# Reshaping a nanobody against cytochrome c oxidase subunit 12

The surface this nanobody covers is built from helices and neighboring loops, with exposed hydrophobic side chains lying among acidic ones. It belongs to mitochondrial cytochrome c oxidase subunit 12 of Neurospora crassa.

Target sequence: MSDDERVTKPFKFVTGVDARFPNVNQTKHCWQNYVDYHKCILAKGEDFAPCRQFWLAYRSLCPSGWYQRWDEQREAGNFPVKLE

Starting nanobody: EVQLLESGGGEVQPGGSLRLSCAASGFNVKYSSVSWYRQAPGKQREWVSTITFPGKPYYAESVKGRFTISRDNAKNTLYLQMSSLRAEDTAVYYCAKAPSGSYDGYDDPDAMKYWGQGTLVTVKP

Predicted starting complex, target first:
């Protein structure tokens, strides 16, 4: 049972549909929401309610292995984007 | 490799104060959530406090208002300032870290992956 690995959440398409293009678009949106969440909580605090939209989005769009790796990179100081 | 080293334990009178330190290596406390736990003799490990990645502190009800968690990012060190100490605060104190990216279970010792060796705090009767 690997339904938890299926990080899926229907969202409105901006462009036409292709099985590979939805995955590519989700990858870009996944990354964008991950980065925006962490920028948001660093700037405004983790209890700032508008940040939650980014957390919900990346948890829905990203495979857990991706954001787990990014979390490790952030904690090691090796994350490729400045969040501050 | 993640390593955690506690220091600053000792004996103290009731009502006294003590500051514990946890020197961290293998990760940056600035970008991490890190916790204090304690274990009294014959009891299970009990969550005390966590400071999260953005820097917000959280405390167990039993220590709110008496303990303050903080960090020094330049020294990569976590602190626990303890005041108004009571006999029930006697325990070995540990700093702990969950696997990277854990957002749940700050208060669950089974969710922690890395532990320090502990530092003993004794509040004299």
């Amino acid at each position: 049972m690997s339904d938890d690995e299926r990080v899926t959440k229907p969202f409105k398409f901006v462009t036409g549909v292709d099985a590979r293009f939805p995955n590519v678009n989700q990858t870009k949106h996944c990354w964008q929401n991950y980065v925006d969440y962490h920028k948001c909580i660093l700037a405004k605090g983790e209890d700032f309610a508008p940040c939650r939209q980014f957390w919900l989005a990346y948890r829905s769009l990203c495979p857990s292995g991706w954001y787990q790796r990014w979390d490790e990179q952030r904690e090691a100081g090796n994350f490729p984007v400045k969040l501050e | 490799e993640v390593q955690l080293l506690e220091s600053g334990g000792g004996e103290v009178q009731p009502g006294g104060s003590l500051r514990l330190s946890c020197a961290a290596s293998g990760f940056n406390v600035k970008y991490s959530s890190v916790s204090w736990y304690r274990q009294a003799p014959g009891k299970q490990r009990e969550w005390v406090s966590t400071i999260t990645f953005p820097g917000k502190p959280y405390y167990a009800e039993s220590v709110k208002g008496r303990f303050t968690i903080s960090r020094d990012n330049a020294k990569n060190t976590l602190y626990l300032q303890m005041s108004s100490l009571r006999a029930e605060d006697t325990a070995v104190y540990y700093c702990a870290k969950a696997p990277s990216g854990s957002y749940d279970g700050y208060d669950d010792p089974d969710a922690m992956k890395y532990w320090g060796q502990g530092t003993l705090v004794t509040v004299k009767p």

All structures here are computed, so every effect on binding is a prediction and not a measurement. Residues are numbered sequentially along each chain, without an antibody scheme. Each step makes its swaps in the binder, starting from the best design so far, and is judged against that design.

## Step 1: Alanine in place of Ser100

Does alanine at this CDR3 position enhance binding?

Result: Yes, predicted binding improves slightly, and the swap is kept.

Serine rests against target Asp71 and Glu72 and hydrogen-bonds to Glu75. Alanine lies against the same residues, while binder Ser32 takes up a bond to Glu75. The hydroxyl at position 100 seems dispensable.

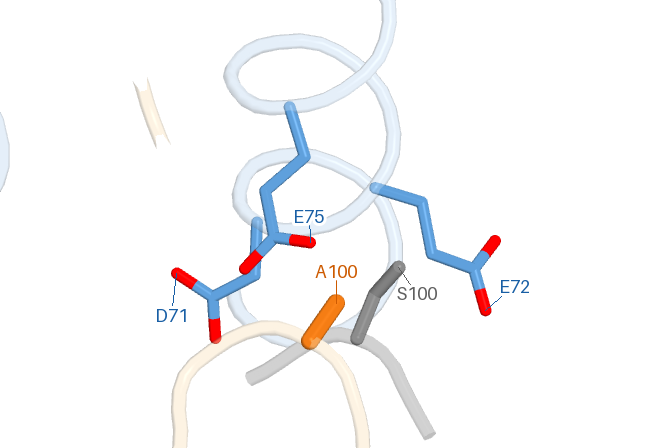
Alanine in place of Ser100, with the old side chain gray, the new one orange, and target Asp71, Glu72 and Glu75 blue. Dashes in these pictures mark polar contacts in a single prediction; the description keeps to bonds found in a majority of the models.

## Step 2: Tyrosine in place of Ser32

How is binding affected by tyrosine at this CDR1 position?

Result: Very negatively, by prediction, so serine stays.

Serine sits against target Glu75 and hydrogen-bonds to it. With tyrosine, the binder cannot be placed reliably. The ring may be too bulky for this spot, though an uncertain structure cannot confirm that.

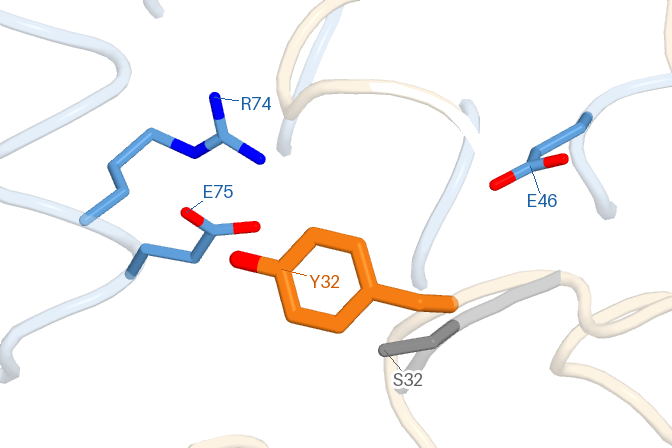
Tyrosine in place of Ser32, with the old binder laid onto the new pose, near target Glu46, Arg74 and Glu75.

## Step 3: Valine in place of Asn28, arginine in place of Lys30, threonine in place of Ser33

Is this CDR1 variant worth synthesizing for tighter binding?

Result: Yes, likely so. Predicted binding is far better, and all three swaps carry forward.

Valine keeps the backbone-to-backbone hydrogen bond with target Glu75, and trades asparagine's bonds to the Glu75 and Ala76 backbone for packing against Ala76. Arginine preserves the salt bridge to target Glu84, position 33 makes no lasting contact either way, and binder Ser32 loses its bond to Glu75. A nonpolar neighbor may suit Ala76, but this step cannot credit any one swap.

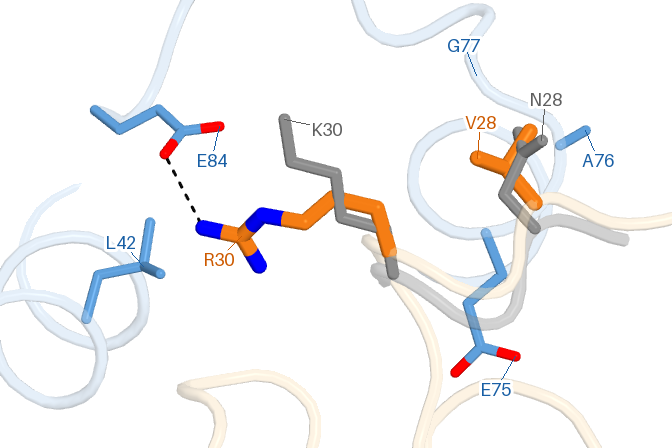
Valine in place of Asn28 and arginine in place of Lys30, near target Glu75, Ala76 and Glu84.

## Step 4: Valine in place of Thr52, asparagine in place of Asp108

What is the expected outcome of this pair?

Result: Probably improved binding, and both swaps are kept.

In CDR2, threonine hydrogen-bonds to target Glu46, whereas valine only grazes it. Position 108, in CDR3, has no stable contact before or after. Binder Tyr31 leaves target Gly77, settles against Leu42 and Arg74, and bonds to Glu84, while binder Val28 and Tyr58 lose some packing. The gain may come from Tyr31's new seat, or from shedding a negative charge when facing an acidic site.

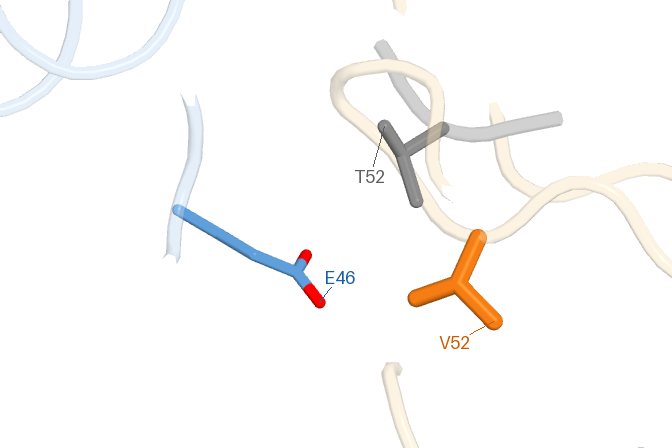
Valine in place of Thr52, beside target Glu46.

## Step 5: Proline in place of Asp107

Does the proline variant still hold the target as well as before?

Result: Yes, about as well in the model. It is not adopted.

Neither residue at this CDR3 position engages the target steadily. Binder Tyr103 picks up contacts with target Asp4 and Arg6, without evident benefit.

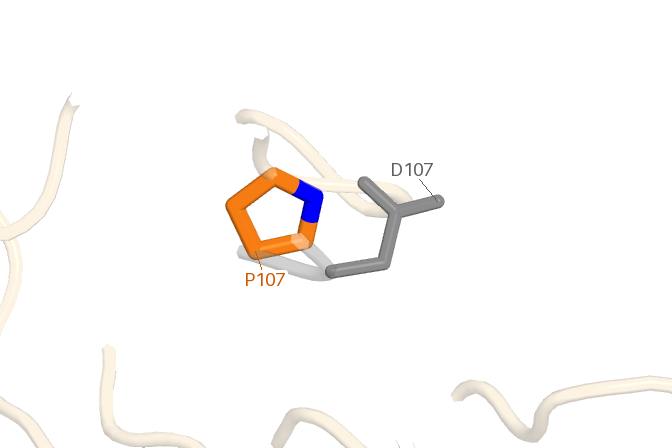
Proline in place of Asp107, with no target residue close enough to draw.

## Step 6: Threonine in place of Pro57, serine in place of Asp104

Which better describes this variant, a stronger binder or a weaker one?

Result: Neither. It is predicted to bind about equally, and both swaps are left behind.

Position 57, in CDR2, stays out of steady contact, while the new CDR3 serine touches target Val7. The binder also gains contacts with target Asp3, Arg6 and Asp47, but its Tyr103 loses a hydrogen bond to target Arg74. These changes may offset each other.

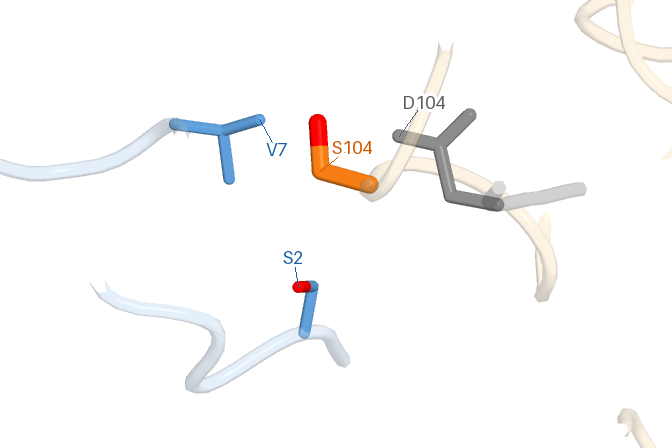
Serine in place of Asp104, near target Ser2 and Val7.

## Step 7: Lysine in place of Arg30

Does returning to lysine enhance binding?

Result: No, predicted binding is essentially unaltered, and arginine stays.

Either side chain forms the salt bridge with target Glu84. This suggests that the gain in step 3 owes more to position 28 or 33.

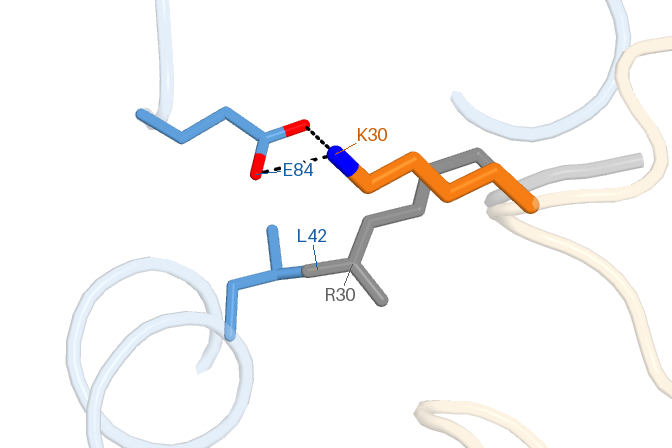
Lysine in place of Arg30, near target Leu42 and Glu84.

## Step 8: Tyrosine in place of Phe27, aspartate in place of Tyr31, histidine in place of Gly101

How do these swaps affect binding?

Result: Negatively, by a large predicted margin. None is kept.

Beforehand, binder Phe27 brushes target Glu75 and Ala76, binder Tyr31 engages target Leu42, Arg74 and Glu84, and the backbone of CDR3's Gly101 bonds to Glu75. Afterward, no trustworthy arrangement emerges. Aspartate removes a ring and could repel Glu84, but the other swaps may share the blame.

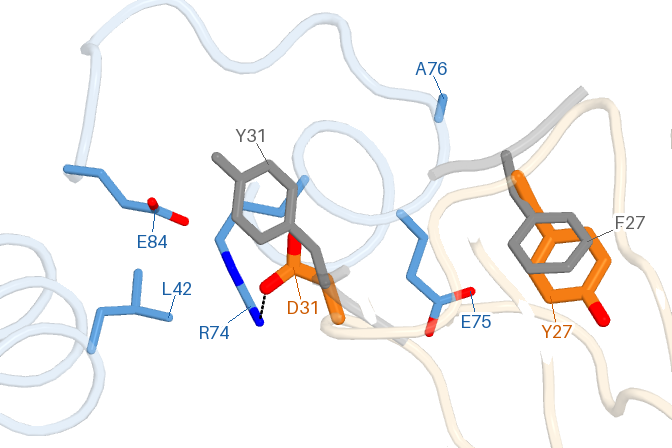
Aspartate in place of Tyr31 and tyrosine in place of Phe27, near target Leu42, Arg74, Glu75, Ala76 and Glu84.

## Step 9: Leucine in place of Val28, serine in place of Gly101

Is this variant worth making if the goal is tighter binding?

Result: No, it is expected to bind far worse and is dropped.

Leucine retains the backbone bond to target Glu75 and reaches Gly77. Serine bonds to target Asp71, but glycine's backbone bond to Glu75 disappears, as does binder Tyr103's bond to target Arg74. A disturbed CDR3 is a plausible cause, though leucine cannot be cleared.

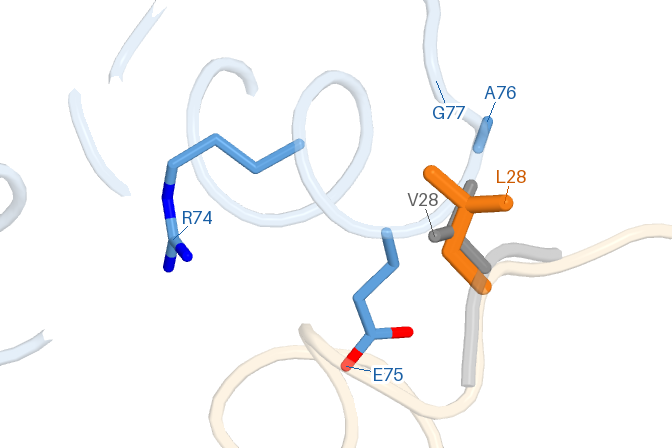
Leucine in place of Val28, near target Arg74, Glu75, Ala76 and Gly77.

## Step 10: Histidine in place of Val28, glutamate in place of Phe53, asparagine in place of Gly101

What outcome should we expect from this trio?

Result: Greatly diminished binding is predicted, and the swaps are discarded.

Binder Val28 and Gly101 hold target Glu75 through their backbones, while CDR2's Phe53 covers target His38, Ile41, Leu42 and Arg74. The variant's placement is too uncertain to read. A carboxylate should suit that largely nonpolar patch poorly, but its effect is not isolated.

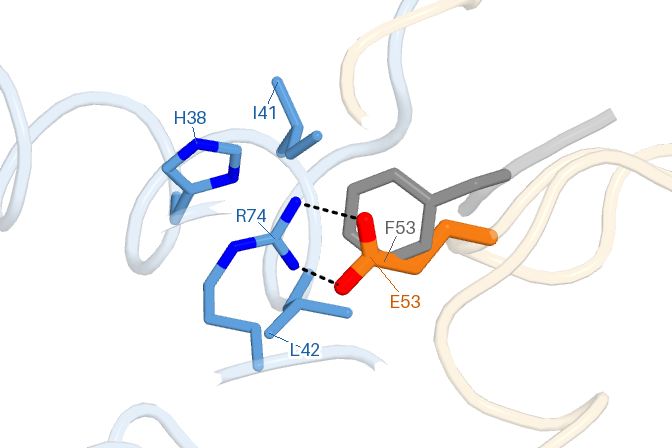
Glutamate in place of Phe53, near target His38, Ile41, Leu42 and Arg74.

## Step 11: Methionine in place of Phe53

Does the methionine variant hold on as well as before?

Result: No, its modelled hold is weaker, so phenylalanine stays.

Methionine reaches target Ile41 and Leu42 but misses His38 and Arg74, and binder Tyr31 also slips off Arg74. A flexible hydrophobic chain apparently cannot replace the broad face of a ring.

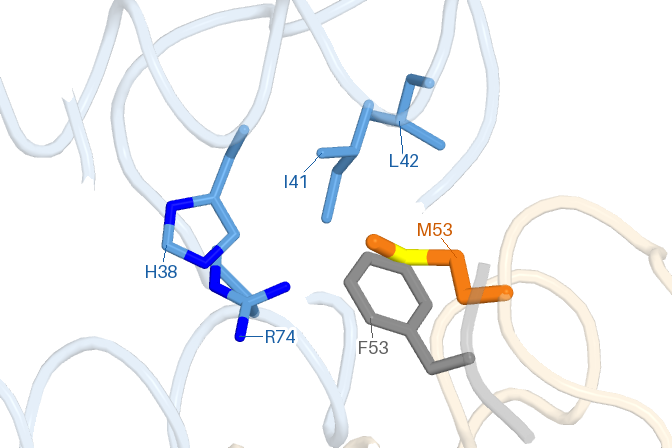
Methionine in place of Phe53, near target His38, Ile41, Leu42 and Arg74.

## Step 12: Serine in place of Thr33, Val52 and Ala100

Is this a stronger binder than the best design so far, or a weaker one?

Result: A weaker one, as computed, and it is set aside.

Position 33 still makes no lasting contact. Binder Ser52 gains a hydrogen bond to target Glu46, and binder Ser100 bonds to target Glu75 but leaves Asp71. Meanwhile, binder Tyr31 loses target Leu42 and Glu84, and binder Gly101 loses its bond to Glu75. The new hydrogen bonds seem to come at the cost of more useful contacts.

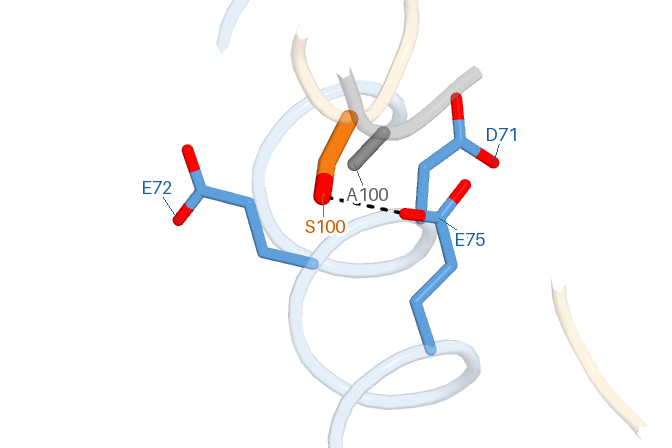
Serine in place of Ala100, near target Asp71, Glu72 and Glu75.

## Step 13: Lysine in place of Gly101

Does lysine here enhance binding?

Result: No, it sharply reduces predicted binding. Glycine stays.

Lysine lies along target Gln68 and Asp71 and forms a salt bridge with Glu72. Yet the backbone bond to target Glu75 and binder Tyr103's bond to target Arg74 vanish, as in step 9. Glycine probably permits a close approach or loop shape that side chains disrupt, even when their charge is complementary.

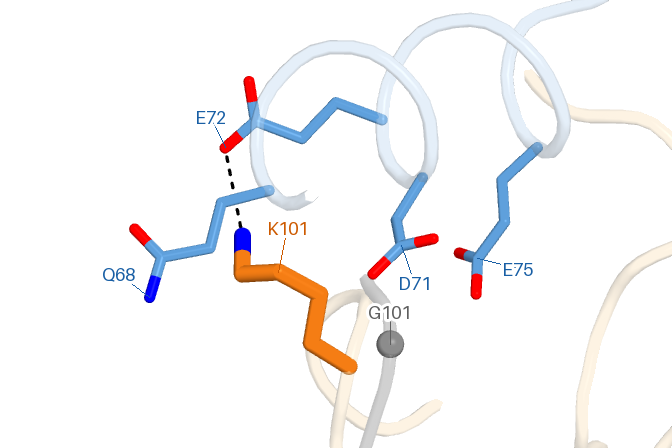
Lysine in place of Gly101, near target Gln68, Asp71, Glu72 and Glu75.

## Step 14: Threonine in place of Val52, tyrosine in place of Phe53

How is binding affected by these neighboring swaps?

Result: Negatively, according to the prediction. Neither is kept.

Threonine regains its bond to target Glu46. Tyrosine keeps phenylalanine's packing and adds hydrogen bonds to target His38 and Arg74. However, binder Tyr31 retreats from target Leu42 and Glu84 to Gly77. The same shift appears in step 12, hinting that a hydroxyl at position 52 unseats Tyr31, although position 52 is never changed alone.

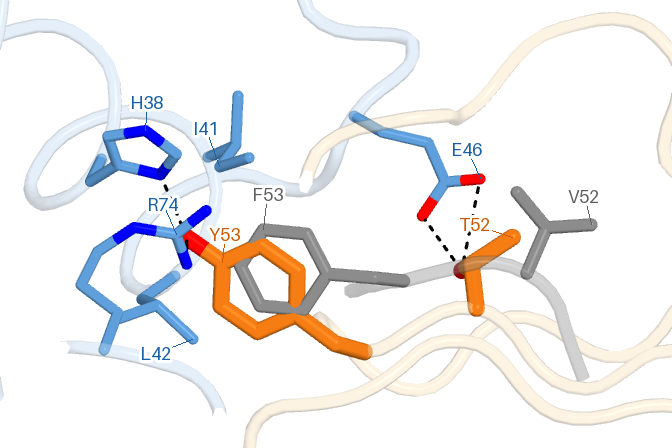
Tyrosine in place of Phe53 and threonine in place of Val52, near target His38, Ile41, Leu42, Glu46 and Arg74.

## What this target wants

The best design overall comes from step 4. It carries Val28, Arg30, Thr33, Val52, Ala100 and Asn108, has a confidently modelled interface, and is predicted to bind far better than the start.

Final nanobody: EVQLLESGGGEVQPGGSLRLSCAASGFVVRYSTVSWYRQAPGKQREWVSTIVFPGKPYYAESVKGRFTISRDNAKNTLYLQMSSLRAEDTAVYYCAKAPAGSYDGYDNPDAMKYWGQGTLVTVKP

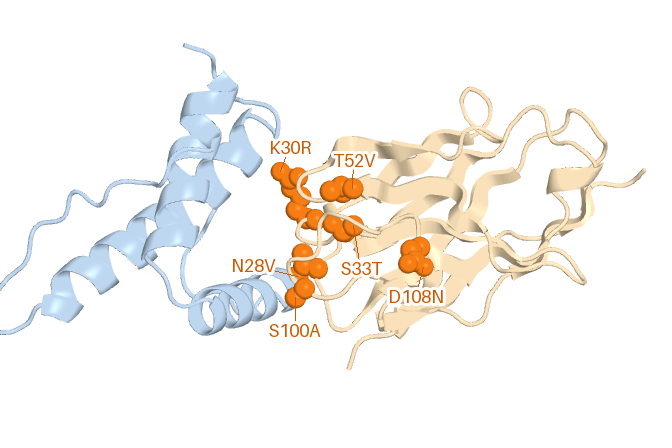
The whole final complex, with the target pale blue, the binder pale orange, and side chains that differ from the start as orange spheres.

The predictions favor aromatic rings on the target's nonpolar patch: binder Phe53 over target His38, Ile41, Leu42 and Arg74, with binder Tyr31 and Pro54 alongside. Around them, positive charges meet acids, with binder Lys56 at target Asp47, binder Lys97 at target Glu75, and arginine or lysine at binder position 30 facing target Glu84. The backbones of binder Val28 and Gly101 also grip Glu75.

On the binder, the predictions further favor glycine at 101, a small residue at 32, alanine slightly over serine at 100 and, less certainly, valine at 52. They argue against adding bulk at 32 or 101, giving up the ring at 53 and probably at 31, or gaining a hydrogen bond or salt bridge that displaces the contacts of Tyr31 or Gly101.